# Minibinder substitutions against an Aerophobetes bacterium tail protein

Target, the tail protein or possibly one domain of it: MATQLPTYTIQVNAFEAGALMGMIESAEDRIKPSLSGVWGQLIAMKRDIEKADGVTKNLLPNGMLEITDVDGNRIIRAPYSWEVESN

Starting binder: SAREEVLSFVARVFLNLGIKDPEFKAAVITEVLNYLEALEAAAESSGSGAKSSPLSPSDMFDIGWLIFRLIFEYLRKKAAEEEEEEEEEEEDD

The two are predicted to dock like this:
């Protein structure tokens, strides 16, 4: 008999979501697979936040990340680990 | 200002977590300031006239990630160092 664990929802703001992702990223490698579902949800949440803010990201050939907001302001920086994981 | 509010929040996090190492605290603050300065430089470079703009939710996410990744990486490394010191003492007997 297969039993799925019940799931629950929490409400977080953008700062809390980023903090949670940072904590998970800093965890020991052996713990991370147990939190992969949470990690995936945090990644999706950041993409939703960026879409709502009108932020676009473009990975440049030199490996740097170009970030552009709706007003055309551009930042070029090294990508964070989660910004290059899922293509 | 948004800068002062973020730095005040970082200071509260250090206090709440008992982080006292001044070099580490300075390193975290430097990373946050570098992020904020990049935002300000981009706004000035575009000529949009947006100065001291409120931080967006996307910016707040990144700041939370920067702060907590660095802090918890530091705490995990300190805990691992303490365990290694205890094991070495037992093995040296």

No experiments stand behind the structures or binding outcomes described here; all are computed predictions.

## Trial 1: A43Y/W65M

Following A43Y/W65M, the complex showed weaker predicted binding than the reference, the starting design. Binder Trp65 in helix 3 had covered target Gly18, Met21, Gly22, Glu25, Tyr80 and Trp82. The slimmer methionine lost Tyr80 and Glu25, along with hydrogen bonds to Gly18 and Glu25. This probably outweighed the new packing of Tyr43, in binder helix 2, on target Asn73.

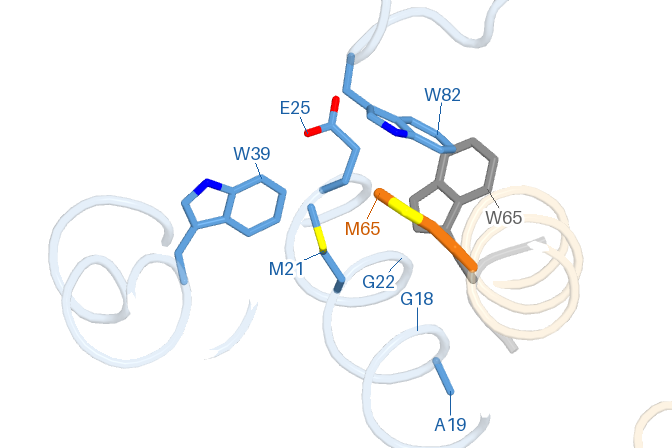
W65M near target Gly18, Met21, Gly22, Glu25 and Trp82, with the old side chain gray, the new one orange and target residues blue. Here and below, any dashes link polar atoms that lie close in one sampled model; some don't hold up in repeat predictions, and the text doesn't count them.

## Trial 2: Y35M/M60Q/F68L

Y35M/M60Q/F68L gave a predicted loss of affinity. In the binder, Leu68 kept phenylalanine's contacts with target Ala19 and Met23 but no longer reached Phe15. Gln60 added target Ala14 while placing a polar amide against Phe15, and position 35 remained peripheral. Either change around that hydrophobic target ring could have been costly.

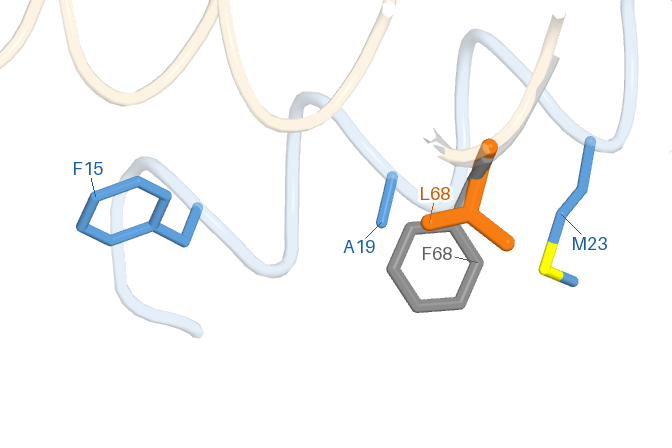
F68L beside target Phe15, Ala19 and Met23.

## Trial 3: P57I/S58T/G64Q

In this model, P57I/S58T/G64Q appeared to leave the binder worse at binding. Binder position 57 traded target Asp53 for Ile49, Thr58 added a hydrogen bond to Asp53, and Gln64 bonded to the backbone of target Phe15. However, binder Phe9, Ile67 and Phe68 all lost their packing on Phe15, suggesting that the new bonds came at the expense of hydrophobic cover.

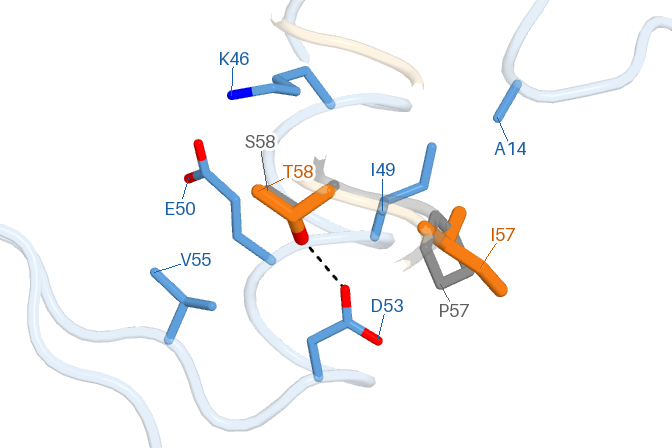
P57I and S58T near target Lys46, Ile49, Asp53 and Val55.

## Trial 4: S46Q/E73Y/R76Y

S46Q/E73Y/R76Y behaved much like the reference in predicted binding. Binder position 46 exchanged a hydrogen bond to target Asn73 for one to the Asp71 backbone. Binder Tyr76 packed on target Ser26 and Ala27, giving up arginine's hydrogen bond to Ser26, which binder Tyr73 only grazed. These looked like even exchanges, and the starting design remained the reference.

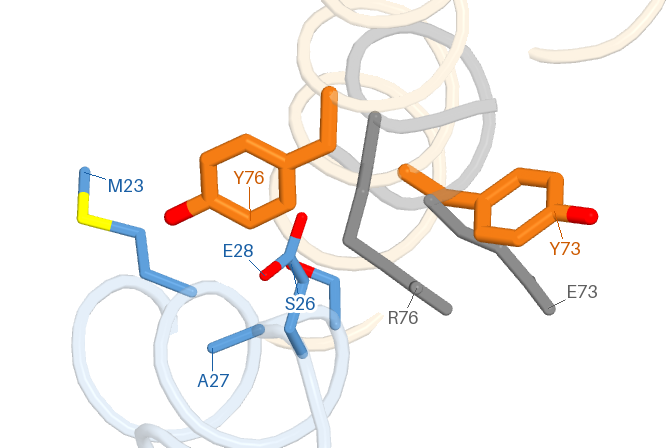
E73Y and R76Y beside target Ser26, Ala27 and Glu28.

## Trial 5: F61W/E73Y

Following F61W/E73Y, predicted binding was essentially unchanged. Binder Phe61 had occupied a pocket formed by target Ala14, Ala17, Gly18, Met21, Lys46 and Trp82. Tryptophan reached further, to Leu42, Met45 and Ile49, but lost Trp82, while binder Tyr73 again made little contact. The pocket seemed to accept a larger ring without rewarding it.

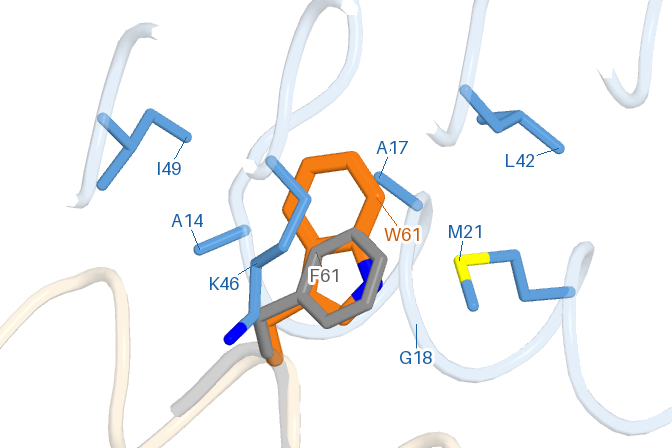
F61W among target Ala14, Ala17, Met21, Leu42, Lys46 and Ile49.

## Trial 6: A38G/D62S

A38G/D62S lowered predicted affinity. Binder Asp62 had formed salt bridges with target Lys46 and Arg77 and packed on Tyr80; the uncharged serine did none of this. Lost charge pairing was a likely cause, although glycine at binder position 38, which barely met the target, could also have destabilized helix 2.

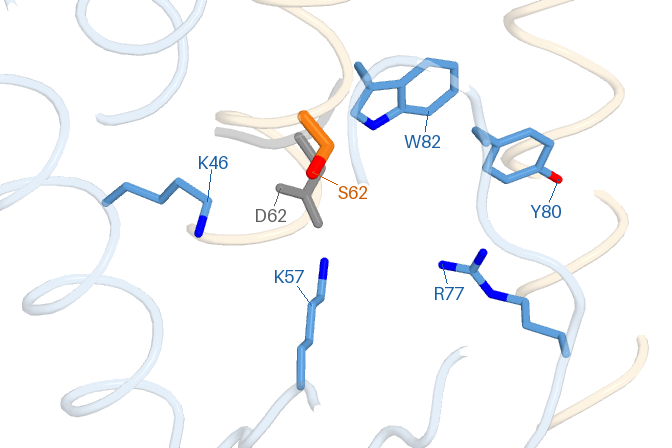
D62S near target Lys46, Arg77, Tyr80 and Trp82.

## Trial 7: E23A/W65F

With E23A/W65F, the modelled binder appeared no better or worse at binding. Binder position 23 had no steady target contact. Phe65 lost the hydrogen bond to target Glu25 but, unlike methionine, kept all of tryptophan's packing partners, and binder Asp62 gained a hydrogen bond to target Tyr80. An aromatic ring seemed sufficient in this setting.

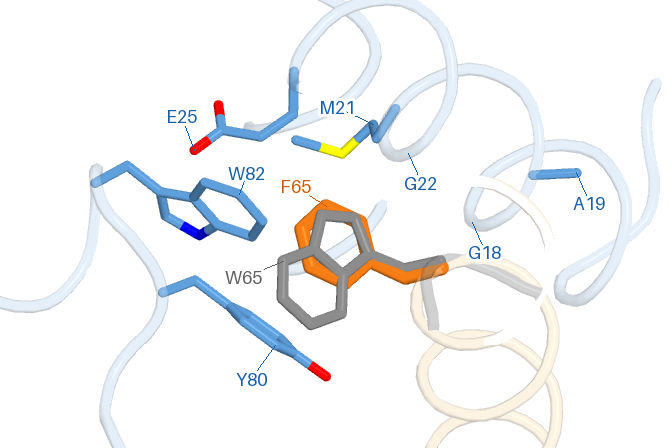
W65F against target Gly18, Met21, Gly22, Glu25, Tyr80 and Trp82.

## Trial 8: D62E/F68L/R76F

D62E/F68L/R76F behaved as a poorer binder in the predictions. Binder Glu62 still paired with target Arg77 but lost Lys46 and Tyr80, so keeping the charge did not preserve the geometry. Binder Leu68 again fell short of target Phe15, and Phe76 could not make arginine's hydrogen bond to target Ser26. Any of these losses may have contributed.

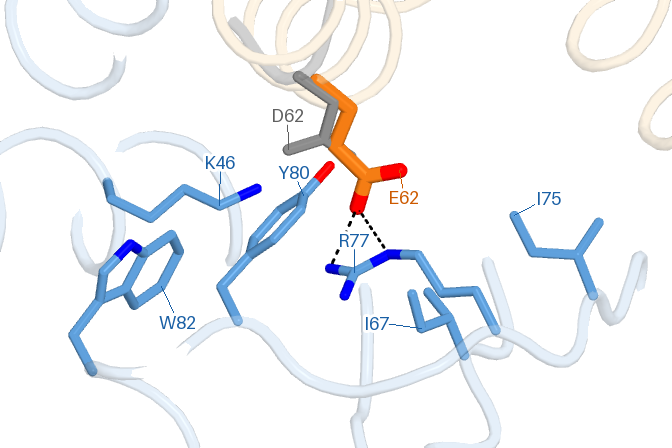
D62E near target Lys46, Arg77 and Tyr80.

## Trial 9: A38L/S48N

Following A38L/S48N, the complex showed improved predicted binding. Both binder positions had previously only brushed the target. Leu38 now reached from helix 2 to pack on Ile75 and Arg77 of a target strand, while Asn48, in a binder loop, hydrogen-bonded to target Asn73. The longer side chains plausibly closed gaps, though their separate contributions were unknown. Both were carried forward in the new reference.

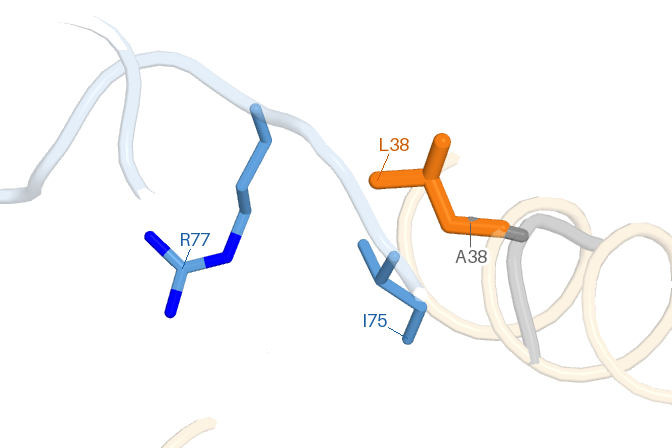
A38L against target Ile75 and Arg77.

## Trial 10: Y35W/D62S/R69M

Y35W/D62S/R69M caused a large predicted loss of affinity. In the reference, binder Tyr35 had grazed target Tyr80, Asp62 had paired with target Lys46, and Arg69 had packed on target Gly22. The variant could not be placed reliably on the target, so no new contacts could be read. Removal of Asp62 was a suspect, as in trial 6, but was not isolated.

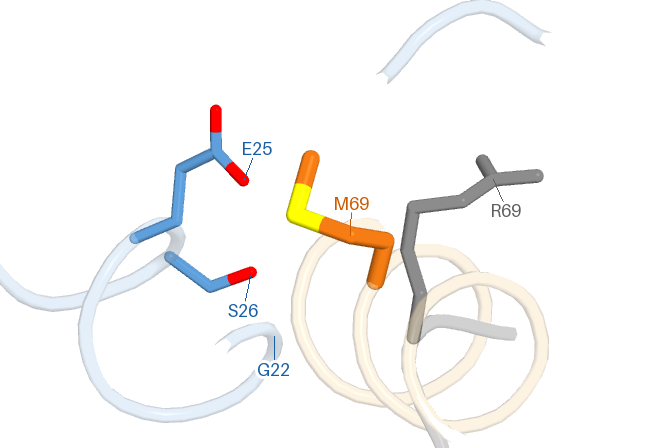
R69M with target Gly22, Glu25 and Ser26.

## Trial 11: P57S/G64V/R69K

In this model, P57S/G64V/R69K appeared to make the binder better at binding. Binder Ser57 made a backbone hydrogen bond to target Asp53, where proline had only packed. Val64 filled space over target Phe15, Gly18 and Ala19 that glycine had barely touched, and Lys69 contacted target Glu25 as well as Gly22. Together these apparently outweighed losses that included binder Trp65's backbone bond to target Gly18. All three substitutions entered the new reference.

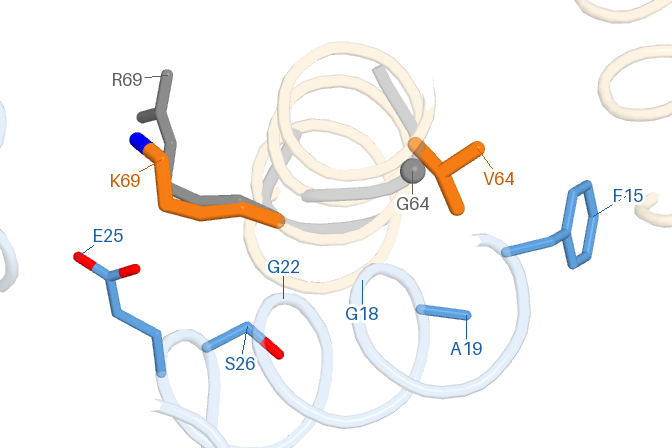
G64V and R69K along target Phe15, Gly18, Ala19, Gly22 and Glu25.

## Trial 12: A43H/N48R/W65F

A43H/N48R/W65F was predicted to bind less well than the updated reference. Binder His43 gained a hydrogen bond to target Asn73, but Arg48 replaced asparagine's bonds to Asn73 and the Asp71 backbone with a salt bridge to Asp71. Binder Phe65 lost the bond to target Glu25. The new polar contacts seemed not to repay the old ones.

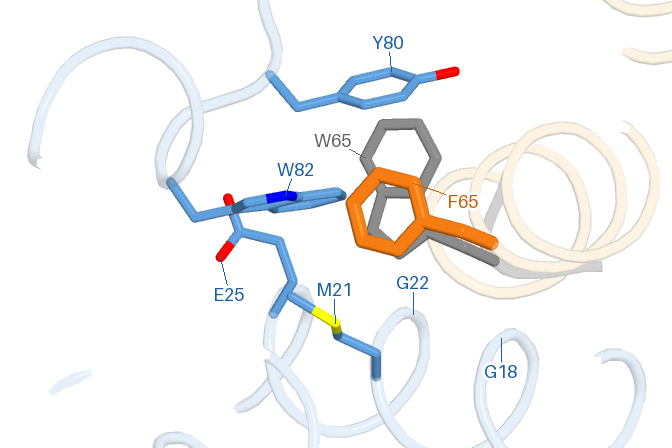
W65F beside target Met21, Glu25, Tyr80 and Trp82.

## Trial 13: F9L/W65F

Following F9L/W65F, predicted binding was impaired. Leu9 in binder helix 1 still packed on target Phe15, and Phe65 kept its packing but lacked the hydrogen bond to target Glu25. That bond may have mattered more here than in trial 7, or the smaller leucine may have contributed; the contacts did not settle it.

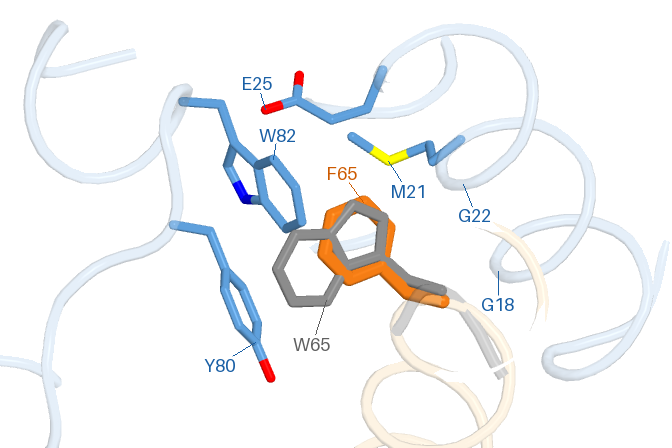
W65F over target Gly18, Gly22, Glu25 and Trp82.

## Trial 14: F9L/A42G/V64G

F9L/A42G/V64G left predicted affinity about level, and the reference was kept. Binder Leu9 stayed on target Phe15. Gly42 gave up packing on target Asn73, Arg74 and Ile75, and Gly64 on Phe15, Gly18 and Ala19. Possibly in compensation, binder Ser46 and Trp65 gained hydrogen bonds to the backbones of target Arg74 and Gly18, respectively. Val64 therefore did not appear indispensable.

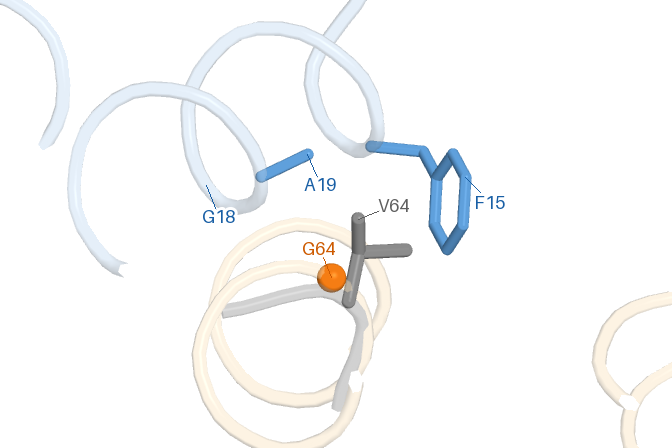
V64G opposite target Phe15, Gly18 and Ala19.

## Trial 15: A43H/V64G/W65F

With A43H/V64G/W65F, the modelled binder appeared worse at binding. Binder Gly64 again shed valine's packing, and Phe65 regained the backbone bond to target Gly18 but had none to Glu25. Binder His43 bonded to target Asn73, while Ala42 lost that residue and Asn48 lost its bond to target Asp71. Histidine may have disturbed its neighbours, though it was not tested alone.

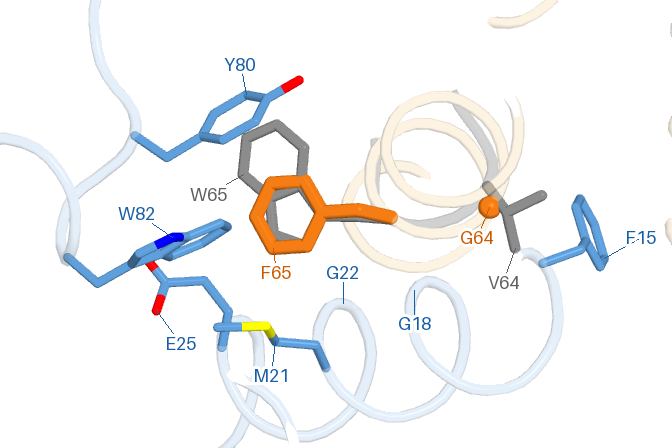
V64G and W65F near target Phe15, Gly18, Glu25 and Trp82.

## Trial 16: F9H/K51R/F61Y

F9H/K51R/F61Y behaved as a severely compromised binder in the predictions. Binder His9 put a more polar ring on target Phe15, and position 51 stayed out of steady contact. Tyr61 hydrogen-bonded to the backbone of target Leu42 and gained Ile49 but lost Trp82. Binder Leu38, Ala42 and Asn48 each lost a contact too, suggesting that added polarity at hydrophobic sites had unsettled the wider interface.

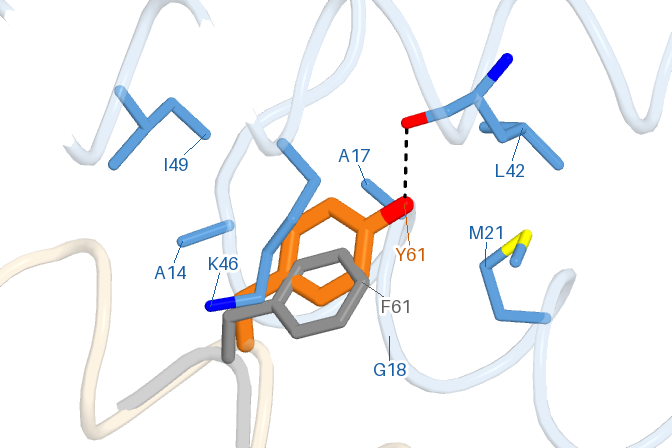
F61Y among target Ala17, Gly18, Met21, Leu42, Lys46 and Ile49.

## Trial 17: A43H/W65F/L75R

Following A43H/W65F/L75R, predicted binding was sharply impaired. Binder His43, like alanine, only skimmed target Asn73, while Asn48 lost its hydrogen bonds to target Asp71 and Asn73. Binder Phe65 again lacked the bond to target Glu25. Binder position 75 had no steady target contact before or after, and the contacts did not fully explain so large a drop.

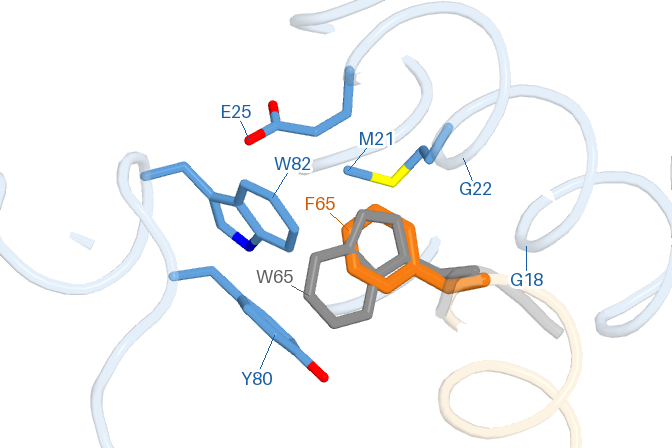
W65F near target Gly18, Met21, Glu25 and Tyr80.

## Trial 18: Y35F/L38F/L39N

Y35F/L38F/L39N reduced predicted affinity. Binder Phe38 kept leucine's contact with target Ile75 but lost Arg77, and Ala42 came off target Asn73. Binder positions 35 and 39 remained marginal contacts. The rigid ring may have fitted the strand less well, or the polar Asn39 may have weakened helix 2.

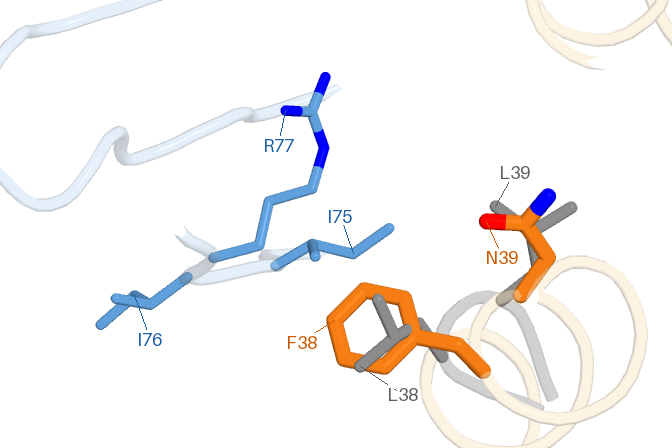
L38F and L39N beside target Ile75 and Arg77.

## Final design

The best design came from trial 11 and carried A38L/S48N/P57S/G64V/R69K. It had a confidently modelled interface and was predicted to bind far better than the starting design.

Final sequence: SAREEVLSFVARVFLNLGIKDPEFKAAVITEVLNYLELLEAAAESSGNGAKSSPLSSSDMFDIVWLIFKLIFEYLRKKAAEEEEEEEEEEEDD

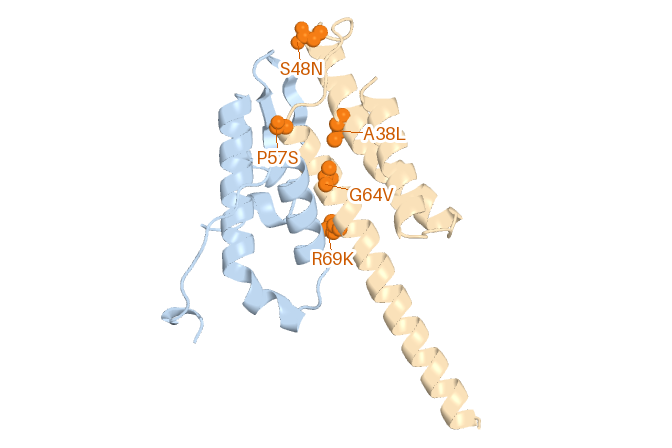
The final complex, with the target pale blue, the binder pale orange and side chains that differ from the start as orange spheres.

## What the predictions favored

The interface centred on binder helix 3 lying against the target helix spanning Ala14 to Ser26. The predictions favored a nonpolar aromatic at binder position 61, either phenylalanine or tryptophan, in the pocket by target Met21 and Lys46. Tryptophan at 65 both covered target Tyr80 and Trp82 and bonded to Glu25; phenylalanine there was tolerated only in the starting background. Binder Phe9, Met60, Val64, Phe68 and Phe72 supplied hydrophobic cover from target Phe15 to Met23, although leucine at 9 and glycine at 64 were tolerated in one combination.

Around this core, the predictions favored binder Asp62 for pairing with target Lys46, Leu38 for packing on target Ile75 and Arg77, and Asn48 for hydrogen bonds to target Asp71 and Asn73. Binder Ser57, by target Asp53, and Lys69, by target Glu25, arrived with Val64 as a favorable set. Binder positions 46, 73 and 76 appeared more permissive.

Changes to avoid, on these predictions, included replacing binder Asp62 or Asn48, shrinking Phe68, removing the ring at 65, placing a bulky ring at 38 or 43, and adding polar groups at 9, 60, 61 or 64. Each occurred only alongside other substitutions, so these cautions remained inferences.